A nanobody against ribosomal protein bS6

The target was bS6, a protein of the small ribosomal subunit, from Chloroflexota.

Target sequence: MKRAYEVVVVVRLDLDEATINNTIDQIRGWIEADGGEVQKIDRWGRRKLAYEIKKQREGYYVLYDSLIESRNLGELERNLNLNQNLLRYLVVRKDE

Starting nanobody: EVQLVESGGGLVQAGGSLRLSCVASGITVEDSALAWYRQPPGNERDWVATILFELKYYADSVKGRFTVSRDNAKNTLYLQMNSLEPEDTATYYCWDNWNKIWGQGTLVTVSS

Co-folded model of the target and the binder:
Amino acid sequence: MKRAYEVVVVVRLDLDEATINNTIDQIRGWIEADGGEVQKIDRWGRRKLAYEIKKQREGYYVLYDSLIESRNLGELERNLNLNQNLLRYLVVRKDE
Amino acid sequence: EVQLVESGGGLVQAGGSLRLSCVASGITVEDSALAWYRQPPGNERDWVATILFELKYYADSVKGRFTVSRDNAKNTLYLQMNSLEPEDTATYYCWDNWNKIWGQGTLVTVSS
Repeated sequence: MKRAYEVVVVVRLDLDEATINNTIDQIRGWIEADGGEVQKIDRWGRRKLAYEIKKQREGYYVLYDSLIESRNLGELERNLNLNQNLLRYLVVRKDE
Repeated sequence: EVQLVESGGGLVQAGGSLRLSCVASGITVEDSALAWYRQPPGNERDWVATILFELKYYADSVKGRFTVSRDNAKNTLYLQMNSLEPEDTATYYCWDNWNKIWGQGTLVTVSS
């Protein structure tokens, strides 16, 4: 049973634009890998960080409105946590 | 060092209201992914609400009754709880999602 989730990621800005774009696409692929669906990708873009993370003081914020099987969240979060191009991630179940 | 300190809990009658505060140090609440969780007596910790910038998310059980907010000048996260029910009785915790830090909790008891 798919549920609505918001996936928020903060991508490193010390990467070239092609690598940032590839990272965004890779995360879409992880969400969709087991029948999930990305309904909208909202690029908030560059924002300051309140403090330094991995030598970065800014990050590139991307939001994914998604439908995800709850049993697949563990794998998604593991992939997000291991990605060296991400500073941070947040996965939140939307109200339903 | 990141520290989160909750306050504002207490005893309240059903139908009443309380505002919880979470004062943060070592982070800036303005750009942090912060949340409220609650642990009812004898149960596991349940998610209540999350805030990140202008984004606010709520558990279905509290939607329309609870509001998460922050005051950047005071570096404080709030939870406004209205129309309280006995089922809302719990210890409420502030959570910093990115640093994985819990506060110590504040007890809310809602009597019928």

The site spanned a strand surface bearing target V8, V10, W44, Y61, L90 and V92, along with charged E6, R47 and R88 and the loop segments L49–Y51 and K94–E96. Both chains are numbered sequentially, without an antibody scheme. All structures and binding effects described here were computed, not measured. Each mutant was made from, and compared with, the best design so far, called the incumbent.

The first mutant was T28E+L55S+Y57L. Binder T28 lay against target A50, L55 against target W44 and L63, and Y57 against target V92 and E6, hydrogen-bonding to the latter. With these changes, the binder was predicted to underperform the incumbent. No reliable pose emerged, and no single change could be blamed.

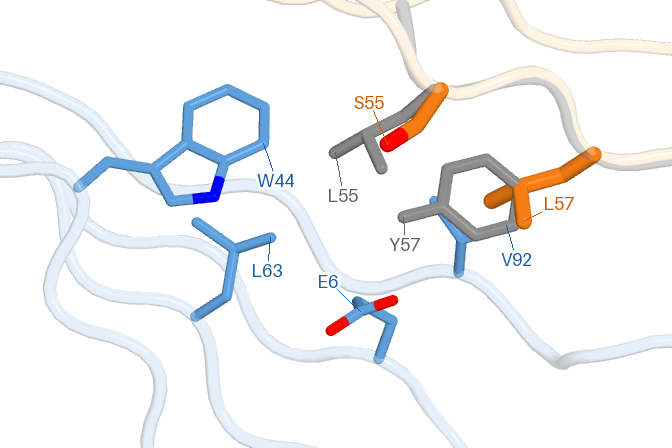
Y57L and L55S overlaid on the earlier pose near target E6, W44, L63 and V92, with old side chains gray, new ones orange and target residues blue. Each close-up shows one of several predicted models, with close polar atoms joined by dashes; the text goes by what most predictions agree on, which may be fewer bonds.

N97K replaced a CDR3 asparagine that hydrogen-bonded to the backbone of target Y89 and touched L90. After this change, the binder was expected to hold the target more loosely. Its placement became uncertain, perhaps because this scaffold still depended on that hydrogen bond.

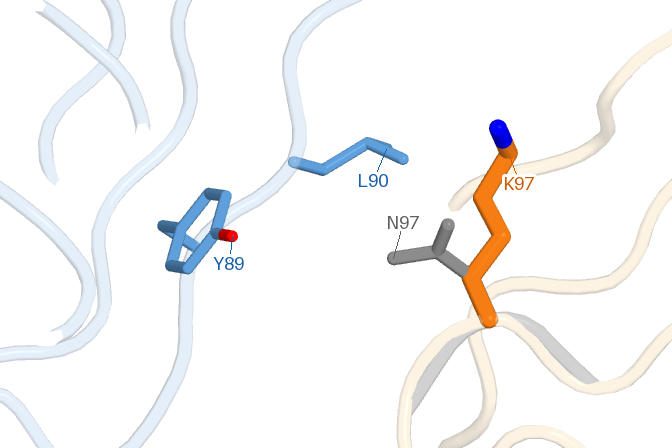
N97K overlaid on the earlier pose beside target Y89 and L90.

D31Y replaced a CDR1 aspartate that touched target A50 and hydrogen-bonded to its backbone. Against the incumbent, predicted binding was equivalent. The tyrosine lay along target K48, L49 and A50, and its broader contact may have offset the lost bond. The change was not kept.

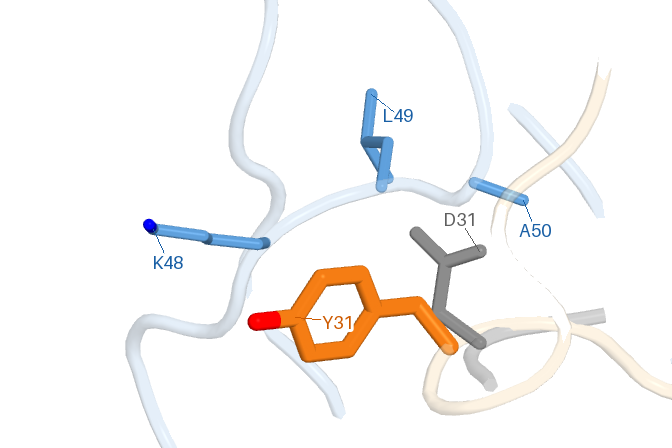
D31Y with target K48, L49 and A50.

Y57K exchanged the CDR2 ring that met target E6 and V92 for a flexible, positive side chain. Its computed effect on binding was unfavorable. Although lysine could in principle pair with E6, the complex was poorly defined, suggesting that the charge could not replace the ring in this setting.

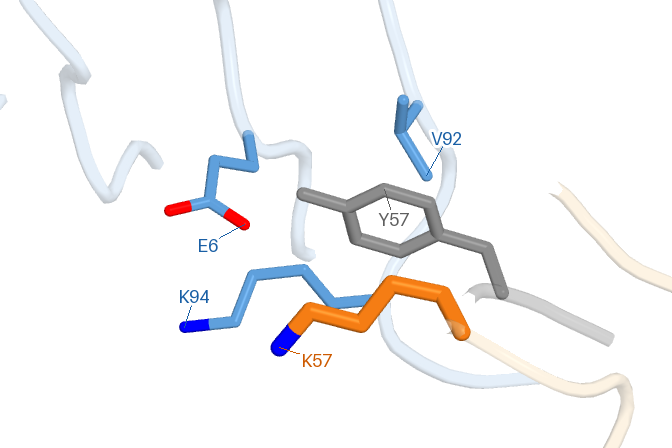
Y57K with target E6, V92 and K94.

D31I+F53E+L55M altered the binder's contacts with target A50 and W44, including F53, which rested against target W44, R47 and Y61. Predicted binding was impaired. The mutant found no dependable pose. Placing a carboxylate among aromatic rings was a plausible cost, though it was not tested alone.

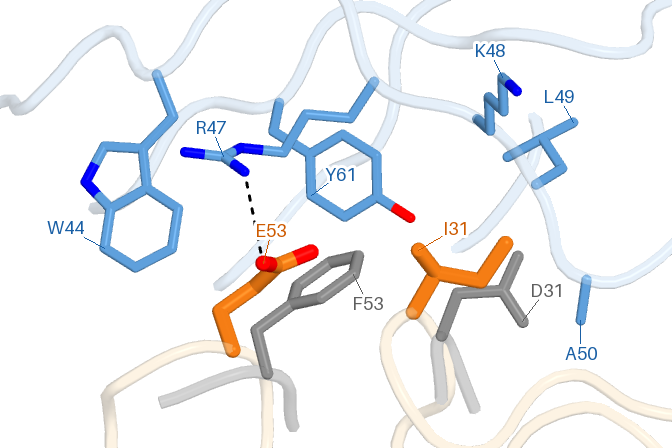
D31I and F53E with target W44, R47, K48, L49, A50 and Y61.

Y58L changed a binder residue that only grazed target D95. This variant was predicted to bind about as well as the incumbent and was not retained. The leucine made no lasting contact, consistent with a peripheral position.

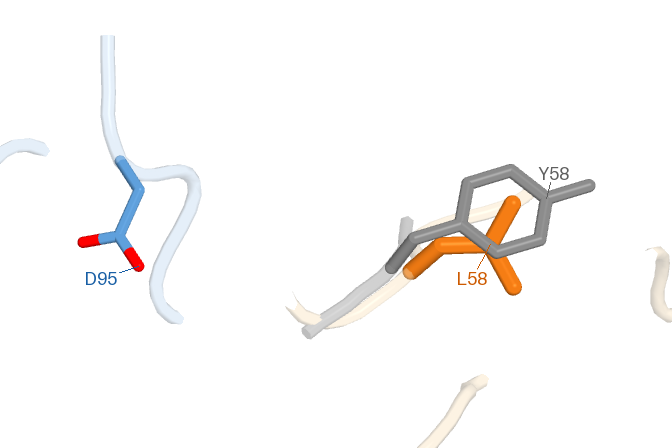
Y58L near target D95.

F53G removed the binder ring lying against target W44, R47 and Y61. With glycine in place, the modelled binder fell short of the incumbent. It could not be placed with confidence, probably because glycine left that patch uncovered and made CDR2 more flexible.

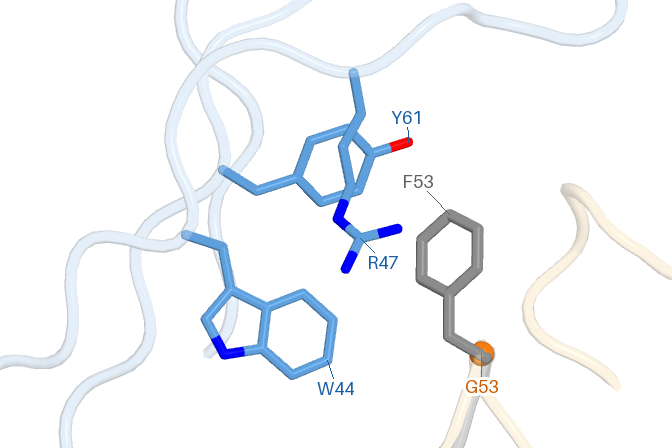
F53G overlaid on the earlier pose with target W44, R47 and Y61.

N99D put a negative charge on a CDR3 residue that had just brushed target Y51. The binder was then predicted to hold the target more tightly, and this mutant became the incumbent. D99 lay against Y51, hydrogen-bonded to it and formed a salt bridge with target R88, while binder W98 gained contact with target Y61. Since asparagine and aspartate are nearly the same shape, charge was the likely cause.

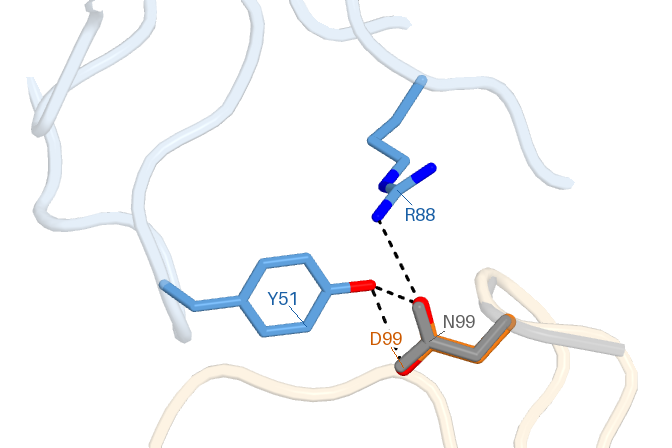
N99D with target Y51 and R88.

D31Y+Y57K+N97K was then built on the D99 design. There, binder D31 touched target L49 and A50, Y57 met target E6, V92 and K94, and N97 touched target L90. Predicted binding was far better, and all three changes were carried forward. Y31 lay along target K48–A50, K97 stayed against L90, and K57 formed a salt bridge with E6 and hydrogen bonds to the backbone of target K94 and E96.

The interface also shifted. Binder T28 gained a backbone-to-backbone hydrogen bond with target A50, and binder W47 moved from target V92 to D95 and E96. None of the three changes had helped alone in the starting design, so they apparently depended on one another, on D99, or both.

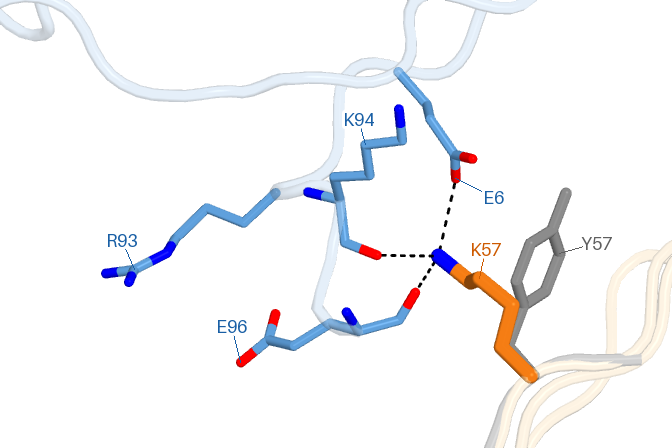
Y57K, with the old binder overlaid on the new pose, near target E6, R93, K94 and E96.

W98I shrank a CDR3 residue that covered target V8, V10, R88, Y89 and L90. The computed effect was strongly unfavorable. No convincing pose remained, presumably because isoleucine, though hydrophobic, could not span the surface reached by the broad indole ring.

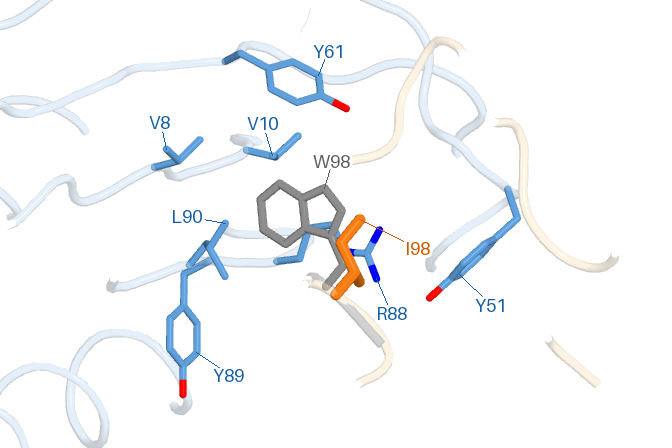
W98I overlaid on the earlier pose with target V8, V10, Y51, Y61, R88, Y89 and L90.

S32F+T50E+F53L changed binder S32 and T50, which made glancing contact with target A50 and E96 respectively, and the ring against target W44, R47 and Y61. Predicted binding was severely impaired, and the pose was unresolved. Crowding at 32, repulsion from E96 and loss of the ring were all possible causes.

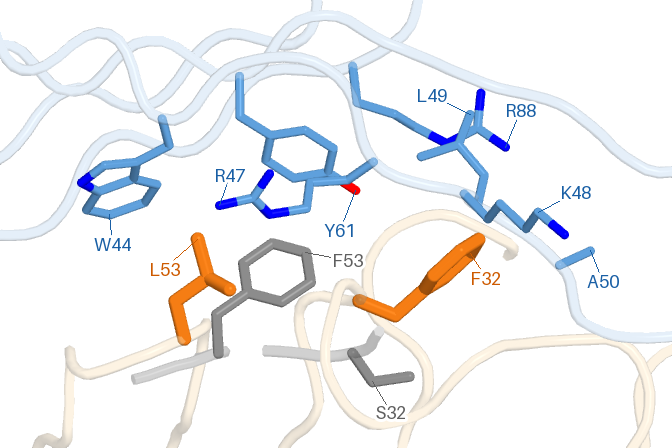
F53L and S32F with target W44, R47, K48, L49, A50, Y61 and R88.

Y31D+F53L+D99N restored two starting residues and replaced the same ring. Binder Y31 had lined target K48–A50, and D99 had engaged target Y51 and R88. This variant was expected to bind far more weakly. With no trustworthy pose and three contact regions altered together, the loss could not be apportioned.

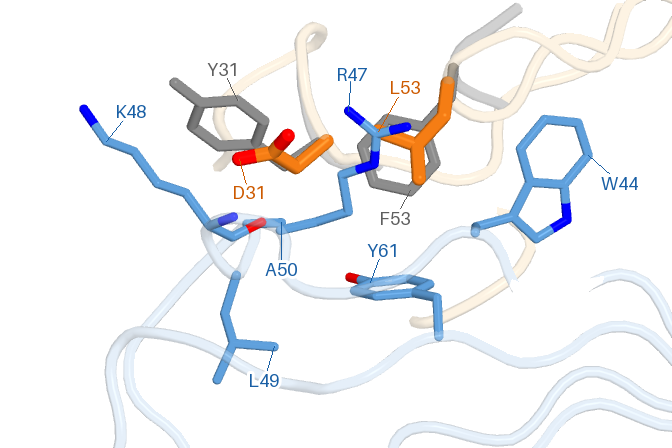
F53L and Y31D with target W44, R47, K48, L49, A50 and Y61.

D99I replaced only the carboxylate side chain that bonded to target Y51 and R88. With isoleucine there, the binder was predicted to underperform the incumbent by a wide margin. I99 still touched Y51, but the hydrogen bond and salt bridge were gone, and binder W98 lost contact with target V10. As with N99D, the result pointed to a need for negative charge.

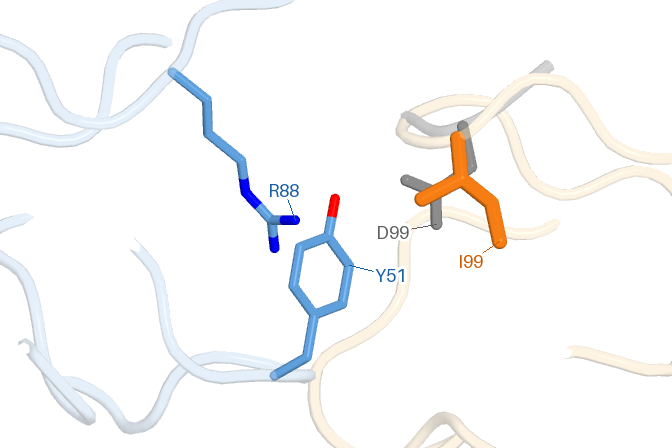
D99I with target Y51 and R88.

I27G removed a CDR1 side chain resting against target A50 and Y51. The modelled binder held on about as tightly as the incumbent, which stayed in place. Glycine scarcely reached either residue, but binder V2 came against Y51 and may have compensated.

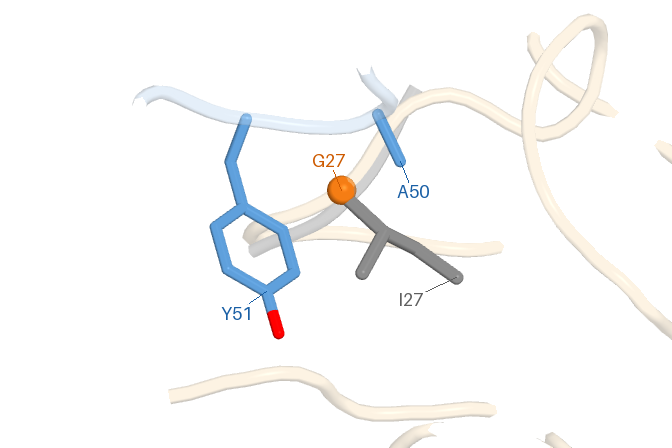
I27G with target A50 and Y51.

E54D shortened a CDR2 side chain that formed a salt bridge with target R47. Relative to the incumbent, predicted binding was worse. The aspartate had no persistent partner, so the same charge, one methylene shorter, apparently could not reach the arginine.

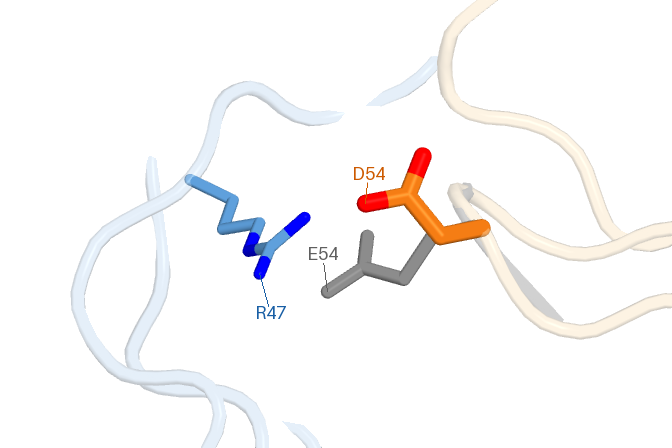
E54D near target R47.

F53Y added a hydroxyl to the binder ring against target W44, R47 and Y61. Its computed effect on binding was markedly unfavorable. The tyrosine kept those neighbors and even hydrogen-bonded to the backbone of target K48, so the contacts did not explain the loss. A cost of burying the hydroxyl was one possibility.

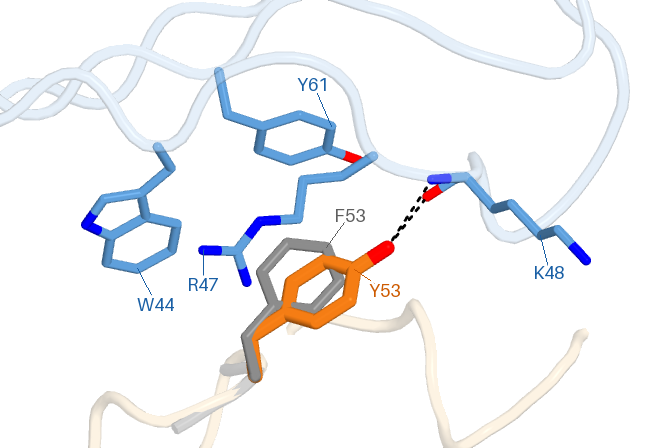
F53Y with target W44, R47, K48 and Y61.

L52F enlarged a CDR2 residue that touched target W44. Predicted binding improved, and the change was kept. The phenylalanine reached target V8 and Y61 as well as W44, probably filling the hydrophobic space beside binder F53 more completely.

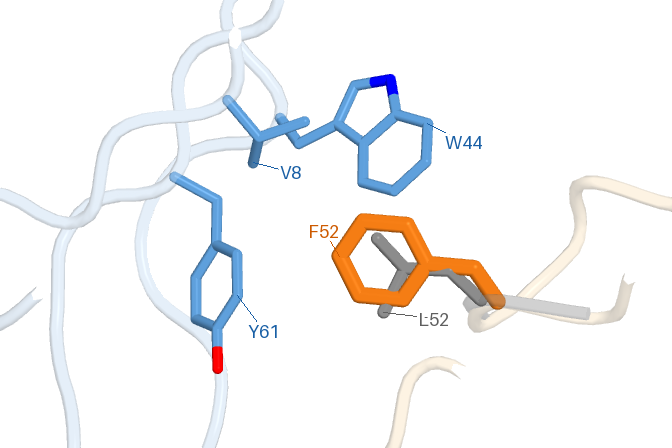
L52F with target V8, W44 and Y61.

The best design overall was therefore D31Y+L52F+Y57K+N97K+N99D, which had a confidently modelled interface and was predicted to bind far better than the starting nanobody.

Final sequence: EVQLVESGGGLVQAGGSLRLSCVASGITVEYSALAWYRQPPGNERDWVATIFFELKKYADSVKGRFTVSRDNAKNTLYLQMNSLEPEDTATYYCWDKWDKIWGQGTLVTVSS

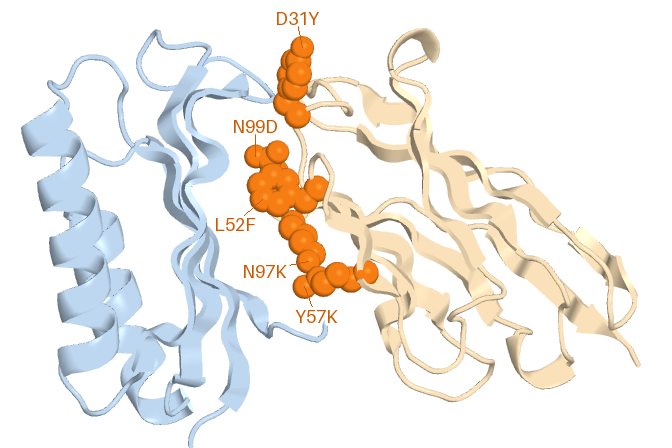
The final complex, with the target pale blue, the binder pale orange and side chains that differ from the start as orange spheres.

For this target, the predictions favored an aromatic center bordered by well-placed charges. Binder W98 covered the strand surface around target V8, V10 and L90, and phenylalanines at binder 52 and 53 covered target W44 and Y61. At the edges, the preferred residues were aspartate at 99 for target Y51 and R88, and glutamate at 54 for target R47. Tyrosine at 31 along the target's K48–A50 segment and lysines at 57 and 97 near its acidic E6 and E96 were favored as a set, in the presence of D99. Binder positions 27 and 58 tolerated the smaller residues tried. The predictions argued against shrinking W98, removing the charge at 99, shortening E54, introducing either lysine alone into the starting design, or replacing F53, even with tyrosine.